# Mutating an antibody Fv against PhoP

The target is the alkaline phosphatase synthesis transcriptional regulatory protein PhoP from Pirellulaceae.

Target sequence (residues unprefixed): MSRSTNAKILLVEAERVLADLTAFRLELLGYDLTVVSEGAQARDYLRRSPIDLMIVDTKLPEGDGIEWLTELRLEFKADDFPVMMFSLDPSLESVRRAILAGAQDYLITPFDPTVLEEKVQNLLMLGVTA

Starting template (heavy chain H:, light chain L:, each numbered sequentially): VH: QVKLVESGGGVVQPGRSLRLSCEASGFTSRLDQYHWVRQAPGKGLEWVAVIILLTGRKYYADSVKGRFTISRDNSKNTVFMQMDSLRAEDTAVYYCHRIALDGRKSFYYWGQGTLVTVSS VL: DIQMTQSPSTLSASVGDRVTITCRASQFIFDFLAWYQQKPGKAPKLLIYKISKLASGVPSRFSGSGSETHFTLTISSLQPDDVATYYCQEGYVYPYTFGQGTKVEIK

The two are predicted to dock like this:
């Protein structure tokens, strides 16, 4: 049963090509991907199912994904799951906003798939020591 | 109980080679990472190399790139570091450092270290 | 490569003193910051991960703080058992860089 041992990743991405590429690369490594296109869909999913990592775009149909994350973090803390932002915006100010909103990493799109894979593994390796 | 045991250290002349081994007891997961970290006598810690078991990718510090090669045997319980063209500045205790992921917990294991001395 | 600049190099304090060690990263490392303790002849021991989380078995007198590129390790009341060298390390991008180390001694 694939669902019993694989890390669960929620991808919140409205751009279909980026979502498909991301899901394809991560599924090849054995991760369990759920893809939604809206912040509201992500919030509904999180209330029903635990995850190990969320990837969310700074550009959502509802608006600014960094502000959306700020609100989400009132309910779901960093210790519940890490968050990585996808963004076209390489600016230091956007990175700072993401950190303050409760993100644990930031990946500029378009990206090298090997960088995506390394960041995902690092975020999943950040756990409580035994 | 997981243990890491390094071996293969010794005294060699500059330009020679050594092969370090790191043997892990117990189960090694495809999610694990194996690092080499070295410490020259009286100096600080220096990260040297990693093998990422999930992807098979390897990364090296600039100071050793092209001379050192990290690898893993197919049995998956032993990680090696082939050290070629050794220099005096490679003299150090070499630690094997394993980061293992099991569920949502990370486990940090260190070996006892093995001494490499490069002197003419 | 990320450079980790640690200060001071050596620190002498009395038992019971509050001790602070700082570490500066050359770029943002998010929360990929750890602190290690090393006693002579021993392998390093993880003290703190994710900037501020205590590793298992670490006394509560140790704490970590910081954000962006500036991080601190604090020992609230120095004990004889805390005589060691302390290293910060980033785990954000390879190569994972250590600070130069801070040797803590008792006066």
């Amino acid at each position: 049963m694939s669902r019993s041992t694989n890390a669960k990743i929620l991808l919140v991405e409205a751009e279909r090509v980026l979502a498909d590429l991301t899901a394809f690369r991560l599924e090849l490594l054995g991760y369990d991907l759920t893809v939604v296109s809206e912040g509201a869909q992500a919030r509904d999913y999180l209330r029903r199912s635990p995850i190990d990592l969320m990837i969310v775009d700074t550009k959502l149909p509802e608006g600014d994904g960094i502000e959306w994350l700020t609100e989400l973090r009132l309910e779901f803390k960093a210790d519940d799951f890490p968050v990585m932002m996808f963004s076209l915006d390489p600016s230091l100010e956007s990175v700072r906003r993401a950190i303050l909103a409760g993100a644990q990493d930031y990946l500029i799109t378009p990206f090298d798939p090997t960088v995506l894979e390394e960041k995902v593994q690092n975020l999943l390796m950040l756990g409580v020591t035994a | 109980q997981v243990k890491l045991v390094e071996s293969g250290g010794g005294v060699v002349q500059p330009g020679r080679s050594l092969r370090l081994s790191c043997e892990a007891s117990g189960f090694t997961s495809r999610l694990d990472q194996y690092h080499w970290v070295r410490q020259a006598p009286g100096k600080g810690l220096e990260w040297v190399a990693v093998i990422i078991l999930l992807t098979g990718r390897k990364y090296y510090a600039d100071s050793v790139k092209g001379r050192f090669t990290i690898s893993r045997d197919n049995s998956k319980n032993t990680v090696f570091m082939q050290m070629d063209s050794l220099r005096a500045e490679d003299t150090a205790v070499y630690y094997c450092h394993r980061i293992a992921l099991d569920g949502r917990k990370s486990f940090y294991y260190w070996g006892q270290g093995t001494l490499v001395t490069v002197s003419s | 490569d990320i450079q980790m600049t640690q200060s001071p190099s050596t620190l002498s304090a009395s038992v019971g003193d509050r001790v602070t060690i700082t570490c500066r990263a050359s770029q943002f490392i998010f929360d990929f910051l750890a602190w290690y303790q090393q006693k002579p002849g021993k392998a390093p021991k993880l003290l703190i991960y994710k900037i501020s989380k205590l590793a298992s078995g670490v006394p509560s007198r140790f704490s970590g703080s910081g954000s962006e590129t500036h991080f601190t390790l604090t020992i609230s009341s120095l004990q004889p058992d805390d005589v060691a060298t302390y290293y910060c390390q980033e785990g954000y991008v390879y190569p994972y860089t250590f600070g130069q180390g801070t040797k803590v001694e008792i006066k």

All structures and outcomes here are computed predictions, not laboratory measurements.

## Mutant 1

Problem: L:F28 lies against L92, V95, R96 and I99, and L:F32 against N122, L123 and L126. What follows from F to S at position L:28 with F to V at position L:32?

Solution: The pair is predicted to diminish binding sharply, and the template stays. The model cannot place this mutant reliably. Shrinking both rings probably removes too much hydrophobic contact.

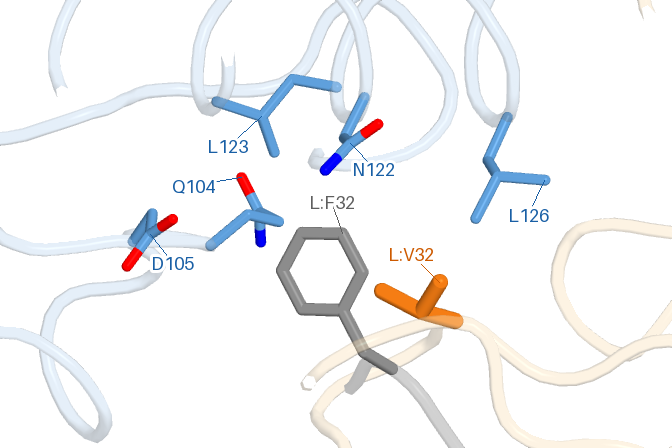
F to V at position L:32 near N122, L123 and L126, with the old side chain gray, the new one orange and target residues blue. Here and below, any dashes link polar atoms that lie close in one sampled model; the text follows the consensus of the predictions, so the two can differ.

## Mutant 2

Problem: L:Y92 rests on D105 and hydrogen-bonds to D105 and K119, while its backbone bonds to N122. What does Y to R at position L:92 do?

Solution: It is expected to hurt greatly and is dropped. Arginine forms a salt bridge with D105, which L:F32 now touches too, but brings positive charge close to K119. A neutral hydroxyl probably suits this oppositely charged pair better.

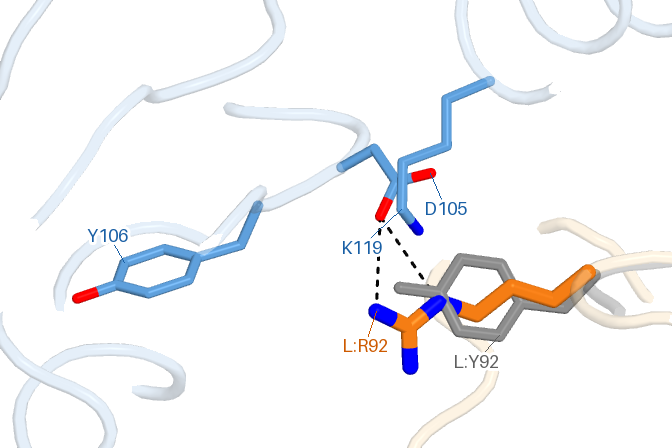
Y to R at position L:92, beside D105, Y106 and K119.

## Mutant 3

Problem: H:F107 has no lasting target contact, while L:Y92 bonds to D105, K119 and N122. How does F to Y at position H:107 with Y to F at position L:92 fare?

Solution: This mutant is less likely to bind, by the model, and is set aside. H:Y107 reaches A130, and H:S106 and L:Y49 gain hydrogen bonds to the target's tail, but L:F92 only grazes its former partners. The missing hydroxyl is a plausible cause, though neither mutation is tested alone.

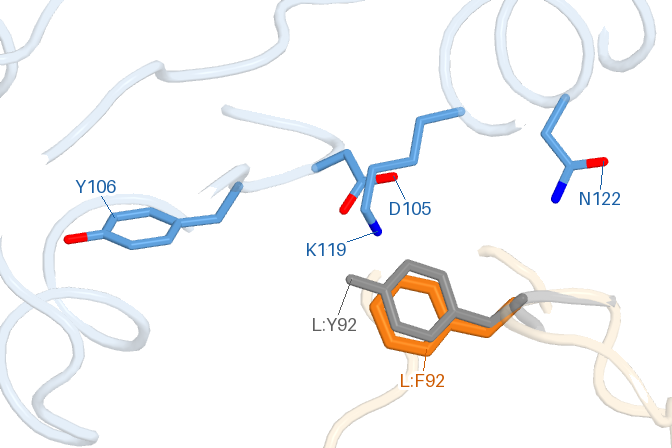
Y to F at position L:92, with D105, K119 and N122.

## Mutant 4

Problem: H:Y59 leans on E118 and hydrogen-bonds to it. What is the effect of Y to N at position H:59?

Solution: The mutation is predicted to diminish binding, so tyrosine stays. Asparagine hardly reaches E118. Although it can form hydrogen bonds, it is probably too short here.

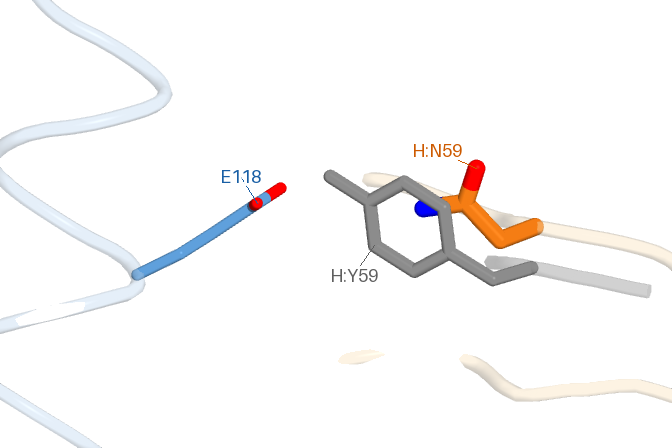
Y to N at position H:59, next to E118.

## Mutant 5

Problem: H:L54 sits against the target's L29. What happens with L to F at position H:54?

Solution: By the model, binding becomes far less likely, and leucine is retained. No dependable structure emerges to explain this. The larger, rigid ring may simply not fit.

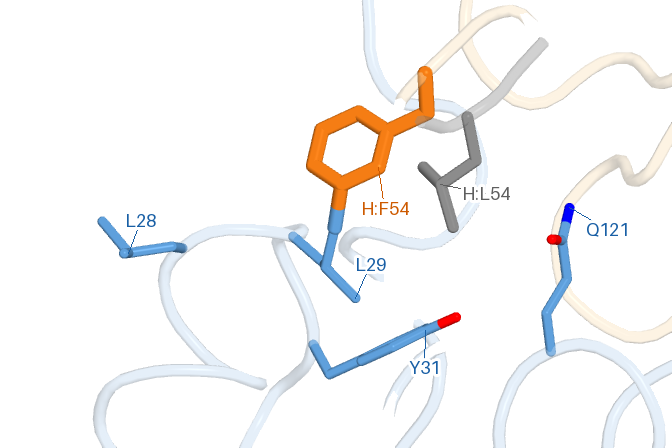
L to F at position H:54, near L28, L29, Y31 and Q121.

## Mutant 6

Problem: L:D31, in CDR-L1, only brushes Q104 and L126. What comes of D to F at position L:31?

Solution: It is predicted to boost binding, and this mutant becomes the template. The ring meets I99 and Q104. Elsewhere, L:K50 gains a hydrogen bond to the L126 backbone, and L:Y92 loses its packing against D105. Phenylalanine likely extends the loop's hydrophobic surface where a charge had little to offer.

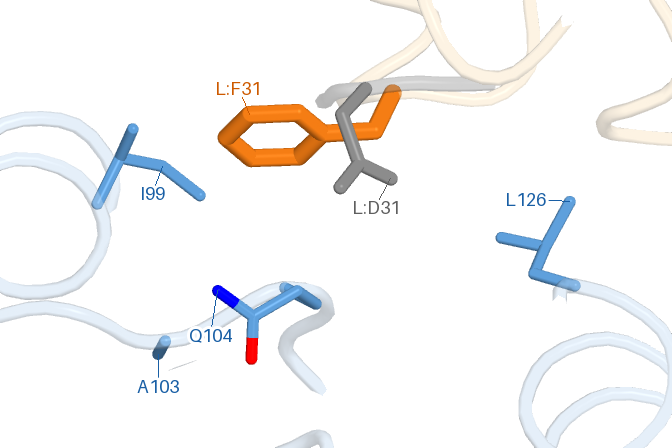
D to F at position L:31, with I99, Q104 and L126.

## Mutant 7

Problem: L:F28 now contacts V95 and I99, and L:F31 contacts I99 and Q104. What does F to Y at both positions L:28 and L:31 do?

Solution: The mutations are expected to hurt and are not kept. Both rings retain their partners, and L:Y28 adds L92, so the contacts do not explain the loss. Burying hydroxyls against a largely nonpolar patch may be costly.

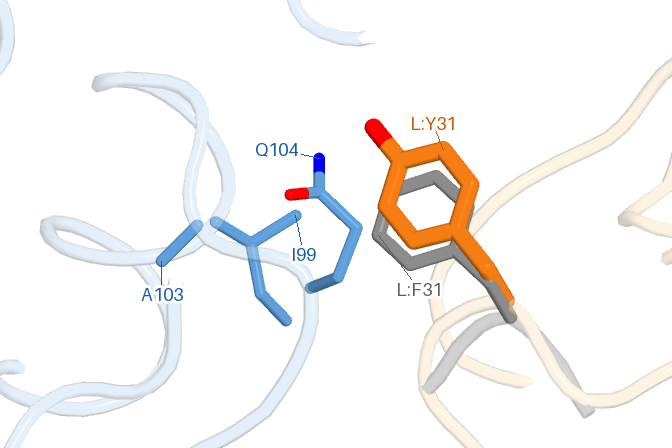
F to Y at position L:31, beside I99, A103 and Q104.

## Mutant 8

Problem: H:R57 touches T114 and forms a salt bridge with E117, close to the like-charged R25. H:F107 now touches A130. What results from R to K at position H:57 with F to L at position H:107?

Solution: Predicted binding diminishes, leaving the template unchanged. Leucine keeps A130, while lysine keeps T114 but loses the salt bridge. L:Y49 gains contact with G127, and L:K50 loses its bond to L126. Lysine's shorter reach may be responsible, but the leucine could contribute.

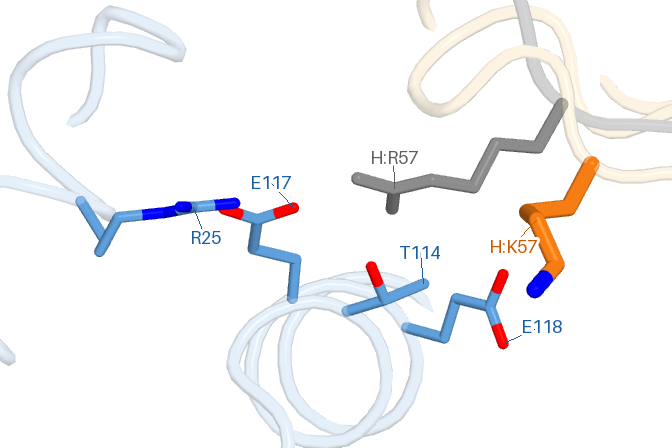
R to K at position H:57, among R25, T114, E117 and E118.

## Mutant 9

Problem: L:F32 nestles against N122, L123 and L126, and L:S56 touches A130. How does F to W at position L:32 with S to Q at position L:56 fare?

Solution: It is expected to hurt badly and is discarded. Tryptophan keeps the same neighbours and glutamine only skims A130, while L:Y92 loses its hydrogen bonds to D105 and K119. The bulkier ring may disturb that adjacent polar site.

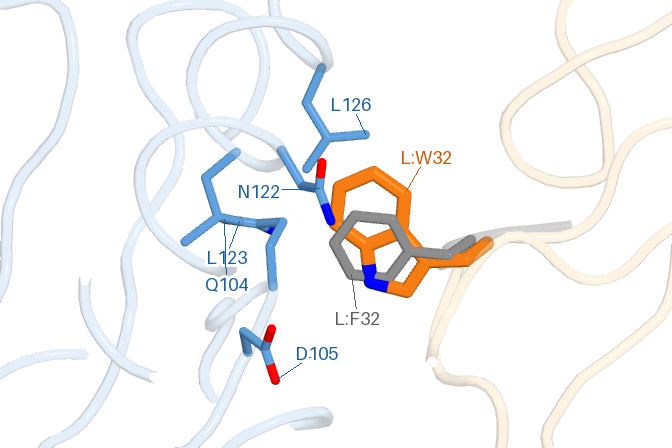
F to W at position L:32, with D105, N122, L123 and L126.

## Mutant 10

Problem: L:S56, in CDR-L2, contacts the terminal A130. What about S to N at position L:56?

Solution: Predicted binding is essentially unchanged, and serine stays. Asparagine also contacts A130, suggesting that either small polar residue serves.

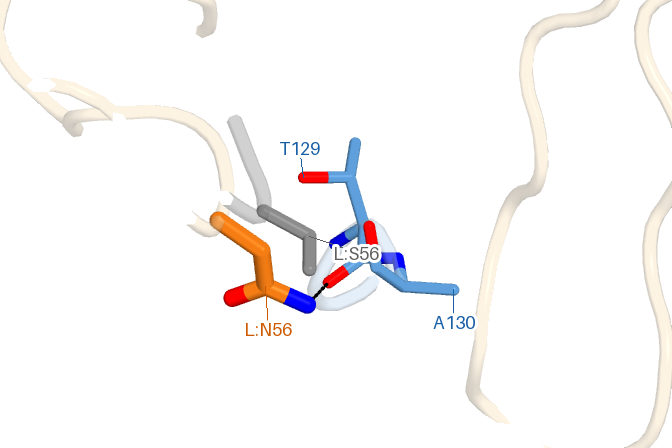
S to N at position L:56, near T129 and A130.

## Mutant 11

Problem: H:Y59 still touches and hydrogen-bonds to E118. What does Y to N at position H:59 do now that the template carries L:F31?

Solution: It is again expected to hurt and is left out. Asparagine makes no persistent target contact, supporting the idea that this position needs reach.

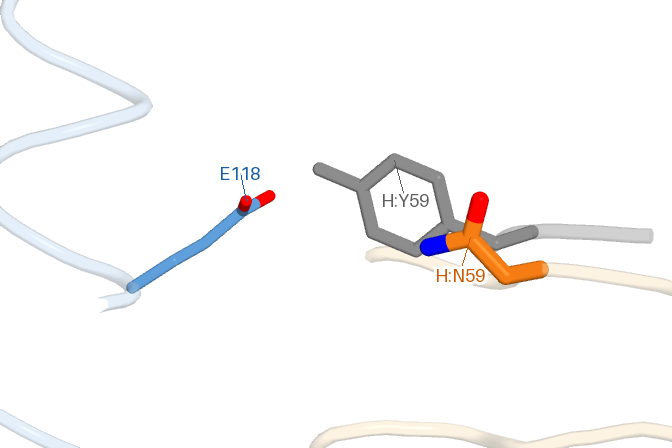
Y to N at position H:59, shown with E118.

## Mutant 12

Problem: H:S29 has no stable target contact, and L:Y96 now only grazes N122. What follows from S to W at position H:29 with Y to W at position L:96?

Solution: This mutant is more likely to bind, by the model, and becomes the template. L:W96 reaches L126, while H:W29 still has no steady partner. H:Q33 gains a hydrogen bond to N122, L:F28 meets R96, L:F31 trades I99 for L123, and L:K50 loses its bond to L126. Better burial of L126 is a plausible reason, though H:W29 might act indirectly.

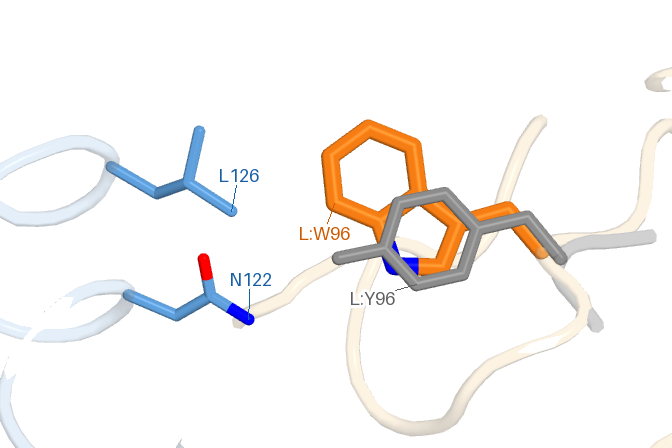
Y to W at position L:96, beside N122 and L126.

## Mutant 13

Problem: H:R30 hydrogen-bonds to the backbone of the target's L29, and H:I52 scarcely reaches Q121. What happens with R to P at position H:30 and I to R at position H:52?

Solution: Together they are predicted to diminish binding, so neither is kept. Proline touches T5, and arginine contacts E118 and bonds to Q121 and N122. However, the bond to L29 disappears, as do the links from H:T55 to L29, H:Q33 to Q121 and H:S106 to T129. The new contacts apparently do not repay those lost.

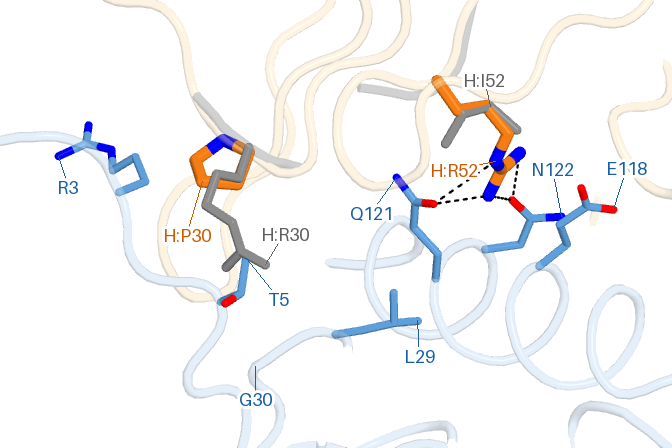
R to P at position H:30 and I to R at position H:52, with T5, L29, E118, Q121 and N122.

## Mutant 14

Problem: L:F31 lies against Q104, L123 and G127, and L:W96 against L126. What is the effect of F to A at position L:31 with W to Y at position L:96?

Solution: The combination is expected to hurt, and the template holds. Alanine loses steady contact, tyrosine only brushes N122, and H:Q33 loses its bond to N122. Contacts along the target's tail also shift. Reduced cover over L123 and L126 probably matters, although the two mutations' shares are unknown.

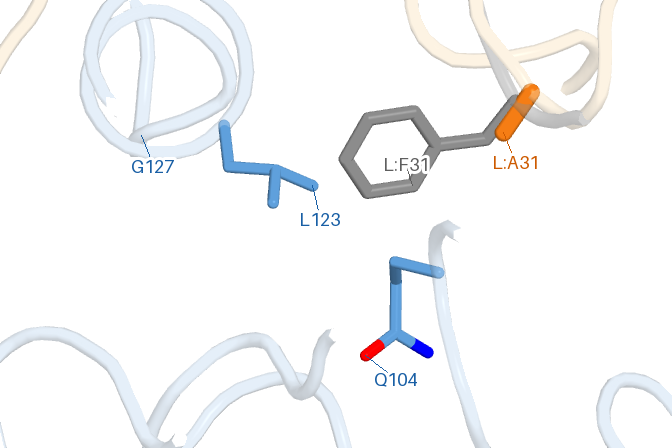
F to A at position L:31, near Q104, L123 and G127.

## Mutant 15

Problem: H:L101, in CDR-H3, rests on M125, and L:G91 has only faint contact with N122 and L126. What comes of L to R at position H:101 with G to L at position L:91?

Solution: The pair is predicted to boost binding and enters the template. Arginine keeps M125, adds L124 and V128, hydrogen-bonds to the L124 backbone and forms a salt bridge with D52. Leucine settles against L126. H:L31 gains contact with Q121, while H:S106 loses its bond to M125. Either mutation may help, arginine by pairing its charge and leucine by filling space.

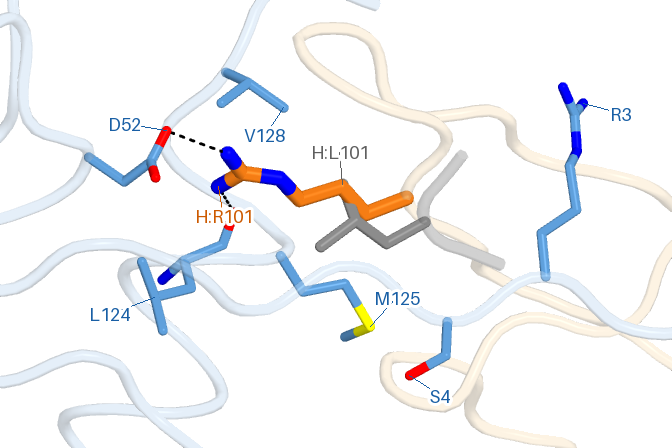
L to R at position H:101, among D52, L124, M125 and V128.

## Mutant 16

Problem: H:R57 contacts T114 and pairs with E117, and L:Y92 bonds to D105 and K119. How does R to K at position H:57 with Y to D at position L:92 fare?

Solution: Binding is less likely, by the model, and the template stays. Lysine loses E117 and only skims T114. Aspartate loses both hydrogen bonds and puts negative charge beside D105, and L:F28 loses R96. Either disrupted polar site could account for the decline.

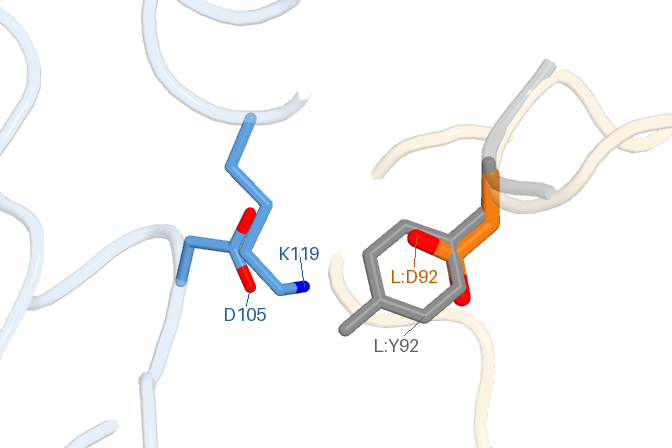
Y to D at position L:92, beside D105 and K119.

## What this target wants from a binder

The best design is mutant 15, predicted to be far more likely to bind than the start. It carries S to W at position H:29, L to R at position H:101, D to F at position L:31, G to L at position L:91 and Y to W at position L:96.

Final sequence: VH: QVKLVESGGGVVQPGRSLRLSCEASGFTWRLDQYHWVRQAPGKGLEWVAVIILLTGRKYYADSVKGRFTISRDNSKNTVFMQMDSLRAEDTAVYYCHRIARDGRKSFYYWGQGTLVTVSS VL: DIQMTQSPSTLSASVGDRVTITCRASQFIFFFLAWYQQKPGKAPKLLIYKISKLASGVPSRFSGSGSETHFTLTISSLQPDDVATYYCQELYVYPWTFGQGTKVEIK

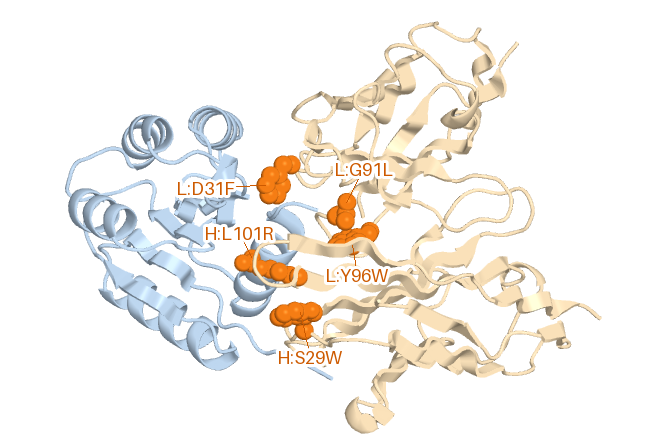
The final complex, with the target pale blue, the binder pale orange and side chains that differ from the start as orange spheres.

The predictions favor broad hydrophobic cover from the light chain. Phenylalanines at L:28 and L:30 meet V95 and I99, and those at L:31 and L:32 meet L123. L:F32, L:L91 and L:W96 gather around L126.

Polar sites favor reach and matched chemistry: tyrosine at L:92 for D105 and K119, tyrosine at H:59 for E118, and arginines at H:57 and H:101 for E117 and D52. The preferences at H:57, H:101, L:28, L:32, L:91 and L:96 rest on paired mutations and are less certain.

The predictions argue against a charge at L:92, a short side chain at H:59, lysine at H:57 and phenylalanine in place of H:L54. Mutants that shrink, enlarge or add hydroxyls to the CDR-L1 rings also fare worse, as do several that gain new contacts at the cost of existing hydrogen bonds.